# Editing a nanobody against the HTH OST-type domain of Tudor domain-containing protein 7A

The target was the HTH OST-type domain of Tudor domain-containing protein 7A from Danio rerio.

Target sequence: DVELVKKMLRAVLQSSKHGVAMARLQGDYRALTGEMIPFRKFGHDTLESFLRSIPGVVRLERSITGEVMCFAGV

Starting nanobody, numbered sequentially along the chain: EVQLVESGGGLVQPGGSLTLSCAASGFLSNAVFKAWYRQAPGKKRELVAGIFGDGLSFYMDSVKGRFTISRDNAKNSVYLQMNSLRAEDTAVYYCAAKGMRGVPGIYWGQGTLVTVSS

Co-folded model of the target and the binder:
């Protein structure tokens, strides 16, 4: 259920105001849910594609080191 | 000390009710997300219900309509009202809070046992 996934992502991101590296996002999500973010179930080949499809929940920015950072959406 | 302390567990008959409480201290009082999880013997720990700082709450399908999560910010506490209890609700119930920036991870209480049996 995509709505539960969105709520759990909100829980991860709203607690981390300086952002969460996308590389660590699955670990933080699994710590709350026991499972990985199921982006393929929602029709996406990559985690990044899924996250870009939900800008109300997640905002992505590339850091100065080239790492993709995830922030809570507006 | 930074802690989550659960209370309110016990033995109840099927159809009965119980209220669980979770008192948070330290920075956990201000955690944006708090939740109740449960773990039955031999099973994975599972999310039951969650609540955000603005009061938005949600429930797993297995407990919708029977359980209510709430918070009392003046008492730094989160509650789980459990009604219409069934044998399959028997588990150790854990309060959890998502860590804040600079203190990552999930913080867990020690758990409180709920047994639903005649």
């Amino acid at each position: 259920d995509v709505e539960l996934v969105k709520k759990m992502l909100r829980a991860v991101l709203q607690s981390s105001k300086h952002g969460v590296a996308m590389a660590r996002l699955q670990g933080d999500y699994r710590a709350l849910t026991g499972e990985m973010i199921p982006f393929r179930k929602f029709g996406h080949d990559t985690l990044e594609s899924f996250l870009r499809s939900i800008p109300g929940v997640v905002r992505l920015e590339r850091s100065i080191t080239g790492e993709v950072m995830c922030f809570a959406g507006v | 000390e930074v802690q989550l302390v659960e209370s309110g567990g016990g033995l109840v008959q099927p159809g009965g009710s119980l209220t669980l409480s979770c008192a948070a201290s330290g920075f956990l009082s201000n955690a944006v997300f708090k939740a109740w999880y449960r773990q039955a013997p031999g099973k994975k720990r599972e999310l039951v219900a969650g609540i955000f700082g603005d009061g938005l709450s949600f429930y797993m399908d297995s407990v919708k309509g029977r359980f209510t999560i709430s918070r009392d910010n003046a008492k730094n506490s989160v509650y789980l009202q459990m009604n219409s209890l069934r044998a399959e609700d028997t588990a150790v119930y854990y309060c959890a809070a998502k860590g804040m920036r600079g203190v990552p991870g999930i913080y867990w209480g020690q758990g409180t046992l709920v047994t639903v049996s005649s």

All structures and outcomes here were computed rather than measured in an experiment.

## Round 1: F52M/M100Y

Carrying F52M/M100Y, the modelled complex appeared far less stable than the starting one. Binder F52 in CDR2 had rested against target R10 and A11, while M100 in CDR3 only grazed target S15. The variant could not be placed reliably on the target. Losing the aromatic ring at 52 may have hurt, but the tyrosine could also have been responsible. Both edits were dropped.

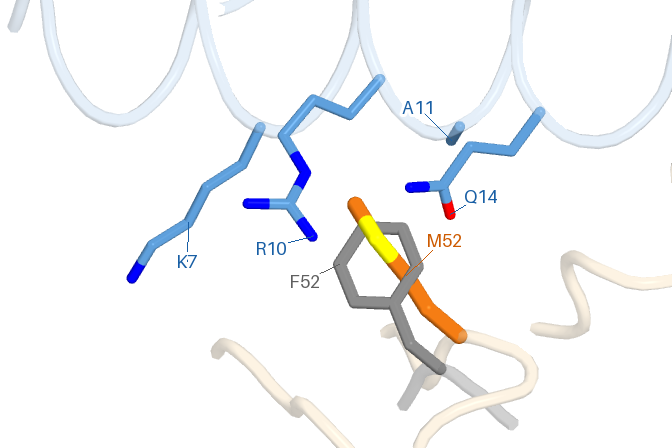
F52M beside target K7, R10, A11 and Q14, with the old side chain gray, the new one orange and target residues blue. The close-ups each come from a single predicted structure, whose polar contacts are dashed; the text counts only contacts that most of the models share.

## Round 2: R101S

Versus the starting design, R101S was predicted to be the stronger binder. The CDR3 arginine had hardly reached target S15, whereas serine formed a backbone-to-backbone hydrogen bond with it. That bond uses no side chain atoms, so the smaller residue probably helped by letting the loop settle closer. R101S was kept.

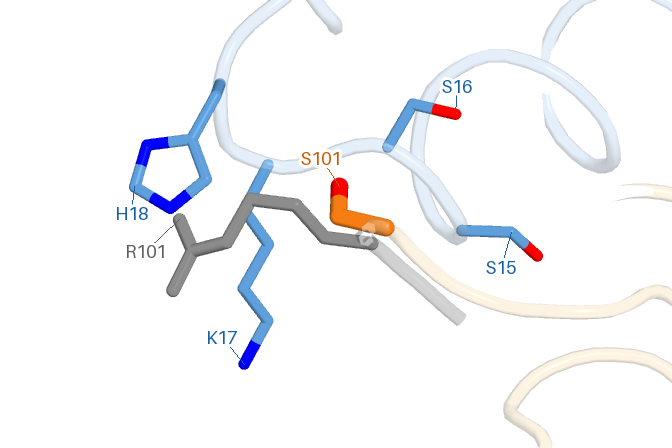
R101S with target S15, S16, K17 and H18.

## Round 3: F58V

F58V, compared with the best design so far, was predicted to roughly preserve affinity. The CDR2 phenylalanine had covered target L4, K7 and M8. Valine reached only the first two, and binder M60 lost target L4. In exchange, binder F52 and L56 leaned on target K7, and the backbone of binder S57 hydrogen-bonded to it. Gains and losses seemingly cancelled, and the edit was not kept.

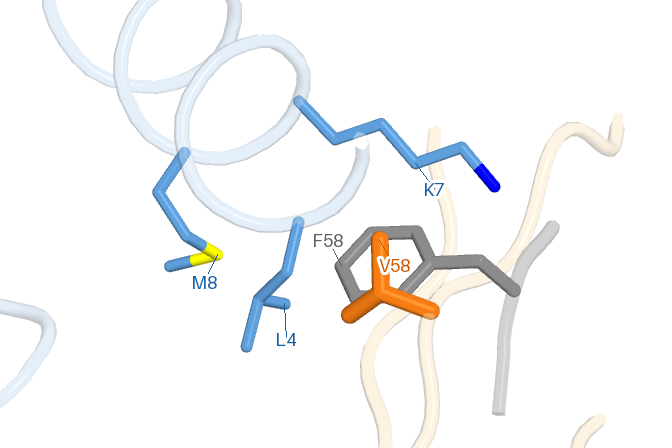
F58V with target L4, K7 and M8.

## Round 4: V32N/G99H

When binding was computed for V32N/G99H, it came out far weaker than for the best design so far. Binder V32 in CDR1 had sat against target Q14, and G99 in CDR3 had brushed target S15. No dependable arrangement of the complex emerged. A polar amide may have spoiled the packing at 32, or histidine may have crowded the loop. Neither edit was retained.

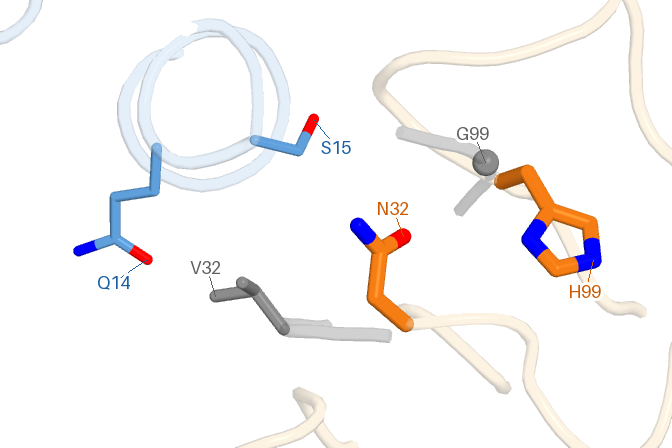
V32N/G99H with target Q14 and S15.

## Round 5: F33W

As a result of F33W, predicted affinity decreased sharply. Binder F33 in CDR1 had nestled against target A11 and L32, but with tryptophan the nanobody had no convincing placement. The likeliest reading was that the larger ring did not fit between these helical residues. F33 stayed.

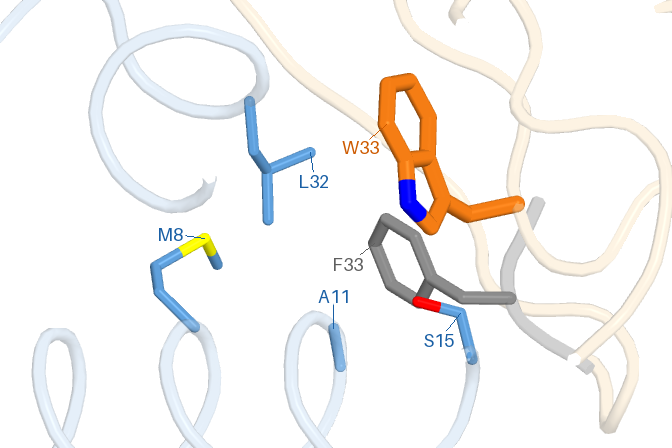
F33W with target M8, A11, S15 and L32.

## Round 6: G102D

In the modelled complex, G102D bound slightly more favorably than the best design so far. Neither glycine nor aspartate at this CDR3 position touched the target consistently, though binder M100 now settled against target S15. The benefit may have been indirect, through a shift in loop shape. G102D joined R101S.

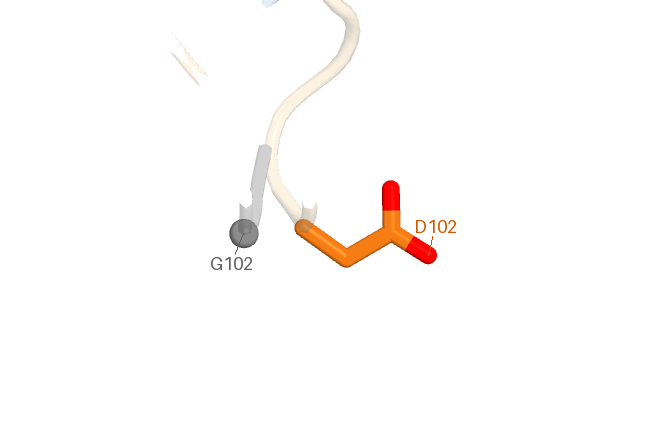
G102D, with no target residue close enough to be drawn.

## Round 7: F58V

Carrying F58V on this updated background, the predicted complex appeared about as stable as the best design so far. This time valine kept the ring's contacts with target L4, K7 and M8. Binder L56 met target R10 and the S57 backbone bonded to target K7, while binder M60 again lost target L4. An aromatic ring looked dispensable here, but the edit was not adopted.

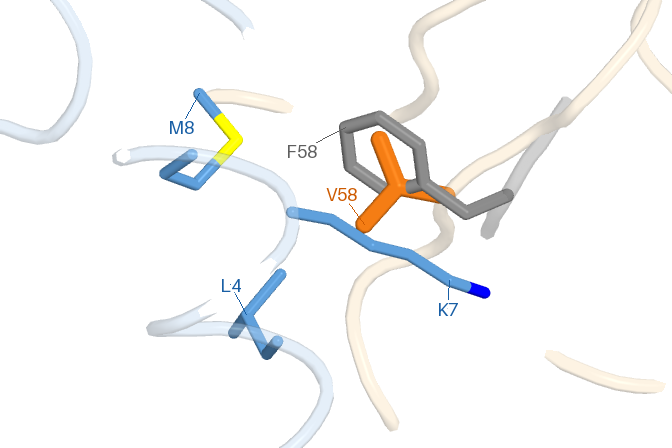
F58V beside target L4, K7 and M8.

## Round 8: G99V/M100N/I106L

Versus the best design so far, G99V/M100N/I106L was predicted to be the weaker binder. In CDR3, V99 still only skimmed target S15, while N100 kept its contact there and added a hydrogen bond to the target K17 backbone. L106 held target L32 but lost A31.

Binder V32 and K98 gained interactions with target S15, and binder D102 with target H18, but binder S101 lost its bond to the target K17 backbone. The losses at 101 and 106 may have outweighed the gains, though no single edit could be blamed. All three were discarded.

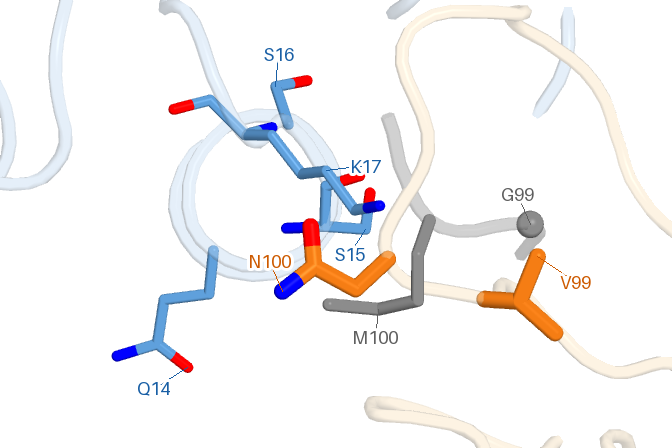
G99V/M100N with target Q14, S15, S16 and K17.

## Round 9: F58L/K98L/M100R

F58L/K98L/M100R, compared with the best design so far, was predicted to enhance affinity. Binder L58 still covered target L4, K7 and M8, and the neighboring S57 backbone bonded to target K7. In CDR3, L98 kept lysine's contacts with target S15 and L32 and added A11, plausibly because an uncharged side chain suits this largely nonpolar patch.

Binder R100 gave up methionine's packing against target S15 and sat near target K17, a potentially repulsive pairing. The set was carried forward whole, with each edit's share unknown.

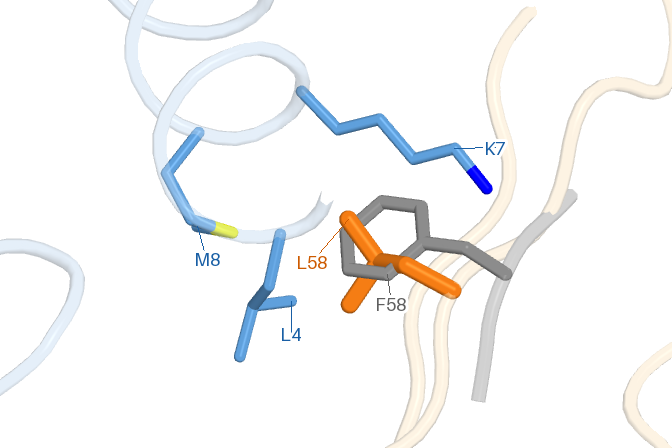
F58L with target L4, K7 and M8.

## Round 10: K34T/S57T/G99P

For K34T/S57T/G99P, computed binding was slightly stronger than for the best design so far. The edited positions behaved as before: T34 in CDR1 made no lasting contact, T57 kept the backbone bond to target K7, and P99 just brushed target S15.

Elsewhere, binder R100 escaped the like-charge pairing with target K17 and hydrogen-bonded to the target Q14 backbone. Binder D102 bonded to target H18, and binder V32 reached target S15. Proline may have stiffened CDR3 in a useful shape, but it was not tested alone. All three edits were kept.

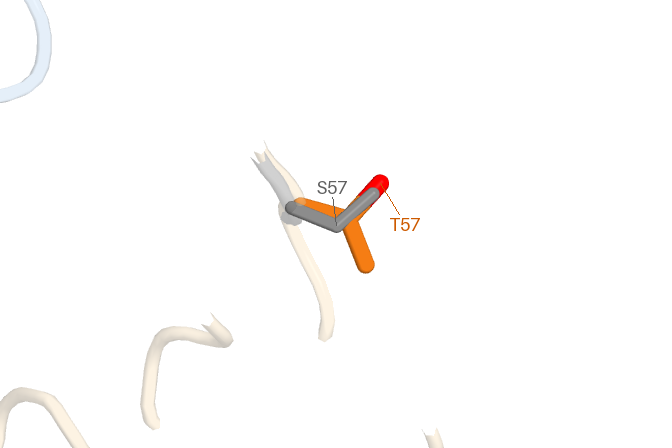
S57T, with no target residue near enough to be drawn.

## Round 11: V32L/L98H/S101Y

As a result of V32L/L98H/S101Y, expected affinity fell steeply. Binder V32 had lain against target Q14 and S15, binder L98 against target A11, S15 and L32, and binder S101 had bonded to the target S15 backbone. The variant's position on the target was left uncertain. Extra bulk or polarity around that one serine could have disrupted the fit. The edits were rejected.

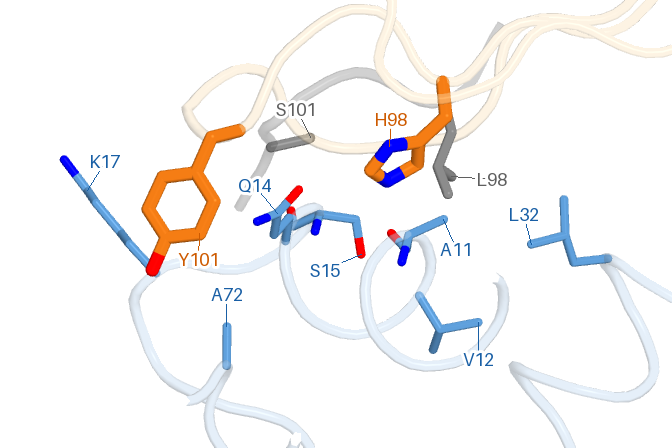
L98H/S101Y with nearby target residues, including A11, Q14, S15, K17 and L32.

## Round 12: F33L/P99V

In the modelled complex, F33L/P99V bound about as favorably as the best design so far. Binder L33 kept target A11 but lost M8, and V99, like proline, scarcely met target S15. Binder V32 picked up target A11, while binder R100 lost its bond to target Q14. Binder K44 and D61 also approached like charges, target R30 and D1 respectively. These mostly unfavorable changes did not explain the even result. Neither edit was kept.

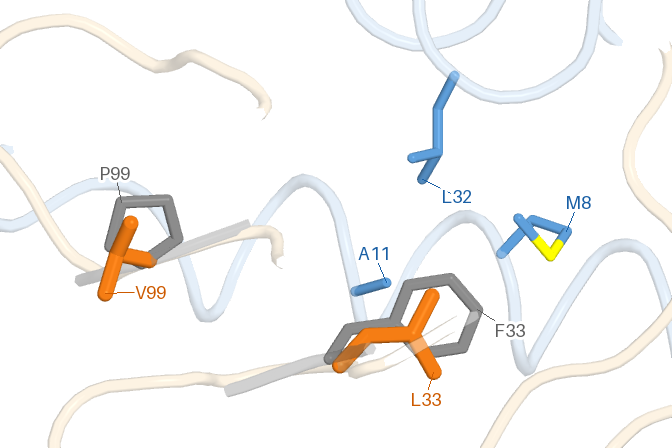
F33L/P99V with target M8, A11 and L32.

## Round 13: D102P

D102P, compared with the best design so far, was predicted to reduce affinity greatly. Aspartate's hydrogen bond to target H18 gave way to proline resting on target K17. Binder R100 gained packing with target Q14 and S15, but binder K44 neared the like-charged target R30. Binder V32, F52 and T57 lost interactions with target S15, R10 and K7 respectively. Proline probably reshaped CDR3 and shifted the whole nanobody. D102 stayed.

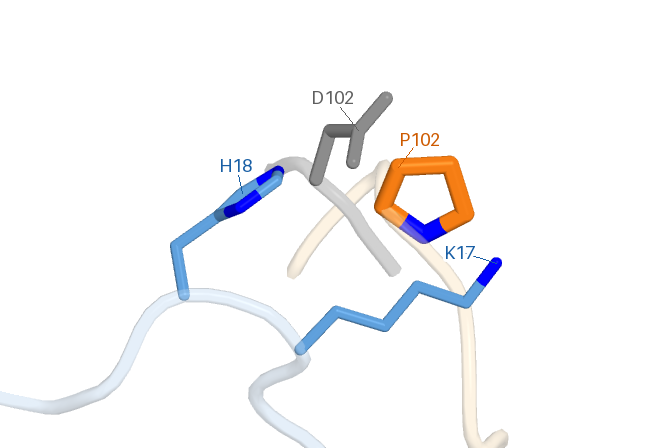
D102P with target K17 and H18.

## Round 14: L56D/P104L

Computed binding for L56D/P104L was stronger than for the best design so far. Binder L56 in CDR2 had merely leaned on target K7, whereas aspartate formed salt bridges with both K7 and R10, positive residues one helical turn apart. In CDR3, P104 had lacked a stable contact, while leucine reached target D28. Charge pairing and added packing could both have contributed, and both edits were kept.

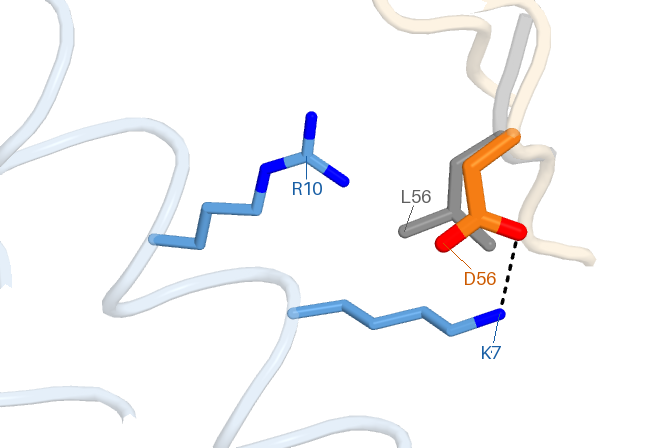
L56D with target K7 and R10.

## Round 15: F33L/F52L/D102P

As a result of F33L/F52L/D102P, predicted affinity decreased. The smaller leucines each covered less, with binder L33 losing target M8 and binder L52 losing target R10. P102 only grazed target S16 and H18, forfeiting the H18 hydrogen bond.

Binder R100 and S101 also lost bonds to the target backbone, and binder M60 left target L4. New contacts from binder V32, K44 and D56 apparently did not compensate. The result echoed D102P alone, though the leucines' part remained unresolved. None of the edits was kept.

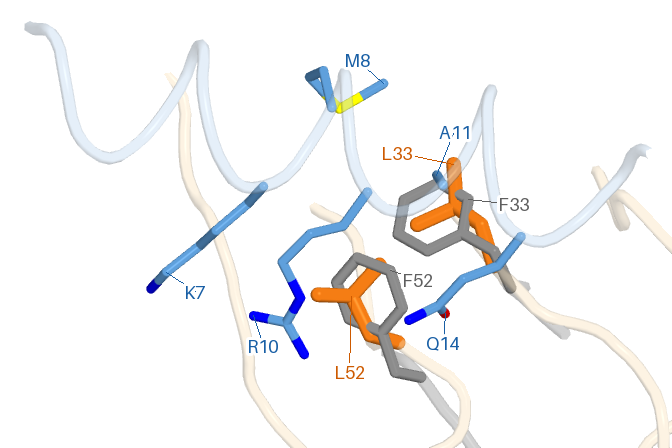
F33L/F52L with target K7, M8, R10, A11 and Q14.

## The final design

The best design overall came from round 14 and was predicted to bind far more strongly than the start, with a confidently modelled interface. It carried K34T/L56D/S57T/F58L/K98L/G99P/M100R/R101S/G102D/P104L.

Final sequence: EVQLVESGGGLVQPGGSLTLSCAASGFLSNAVFTAWYRQAPGKKRELVAGIFGDGDTLYMDSVKGRFTISRDNAKNSVYLQMNSLRAEDTAVYYCAALPRSDVLGIYWGQGTLVTVSS

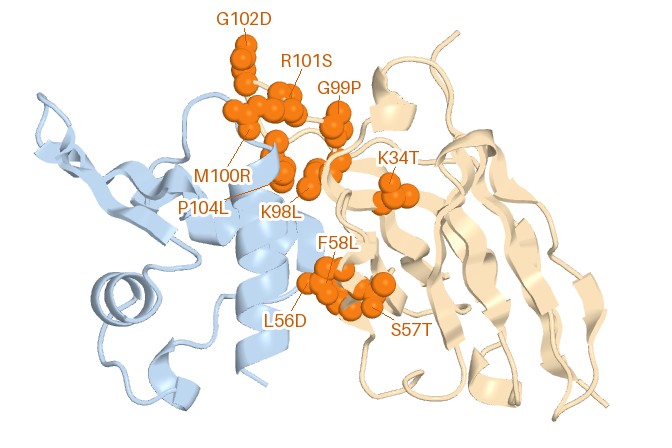
The final complex, with the target pale blue, the binder pale orange and side chains that differ from the start as orange spheres.

## What this target wants from a binder

The predictions favored nonpolar cover over target L4, M8, A11, A31 and L32, supplied by binder F33, F52, L58, L98 and I106 together with framework Y37, L47 and M60. Position 58 accepted phenylalanine, valine or leucine. Beside that patch, they favored acidic binder residues, D54 and D56, facing the positive pair of target K7 and R10.

Along target Q14 to H18, they favored binder V32 and a close-fitting CDR3, with R100 and a small S101 bonding to the target backbone and D102 to target H18. Binder L104 extended the packing to target D28.

The clearest things to avoid were tryptophan at binder position 33 and proline at 102. Sets that replaced binder F52 or put bulky rings near target S15 also fared poorly in the predictions, although their individual edits were never isolated.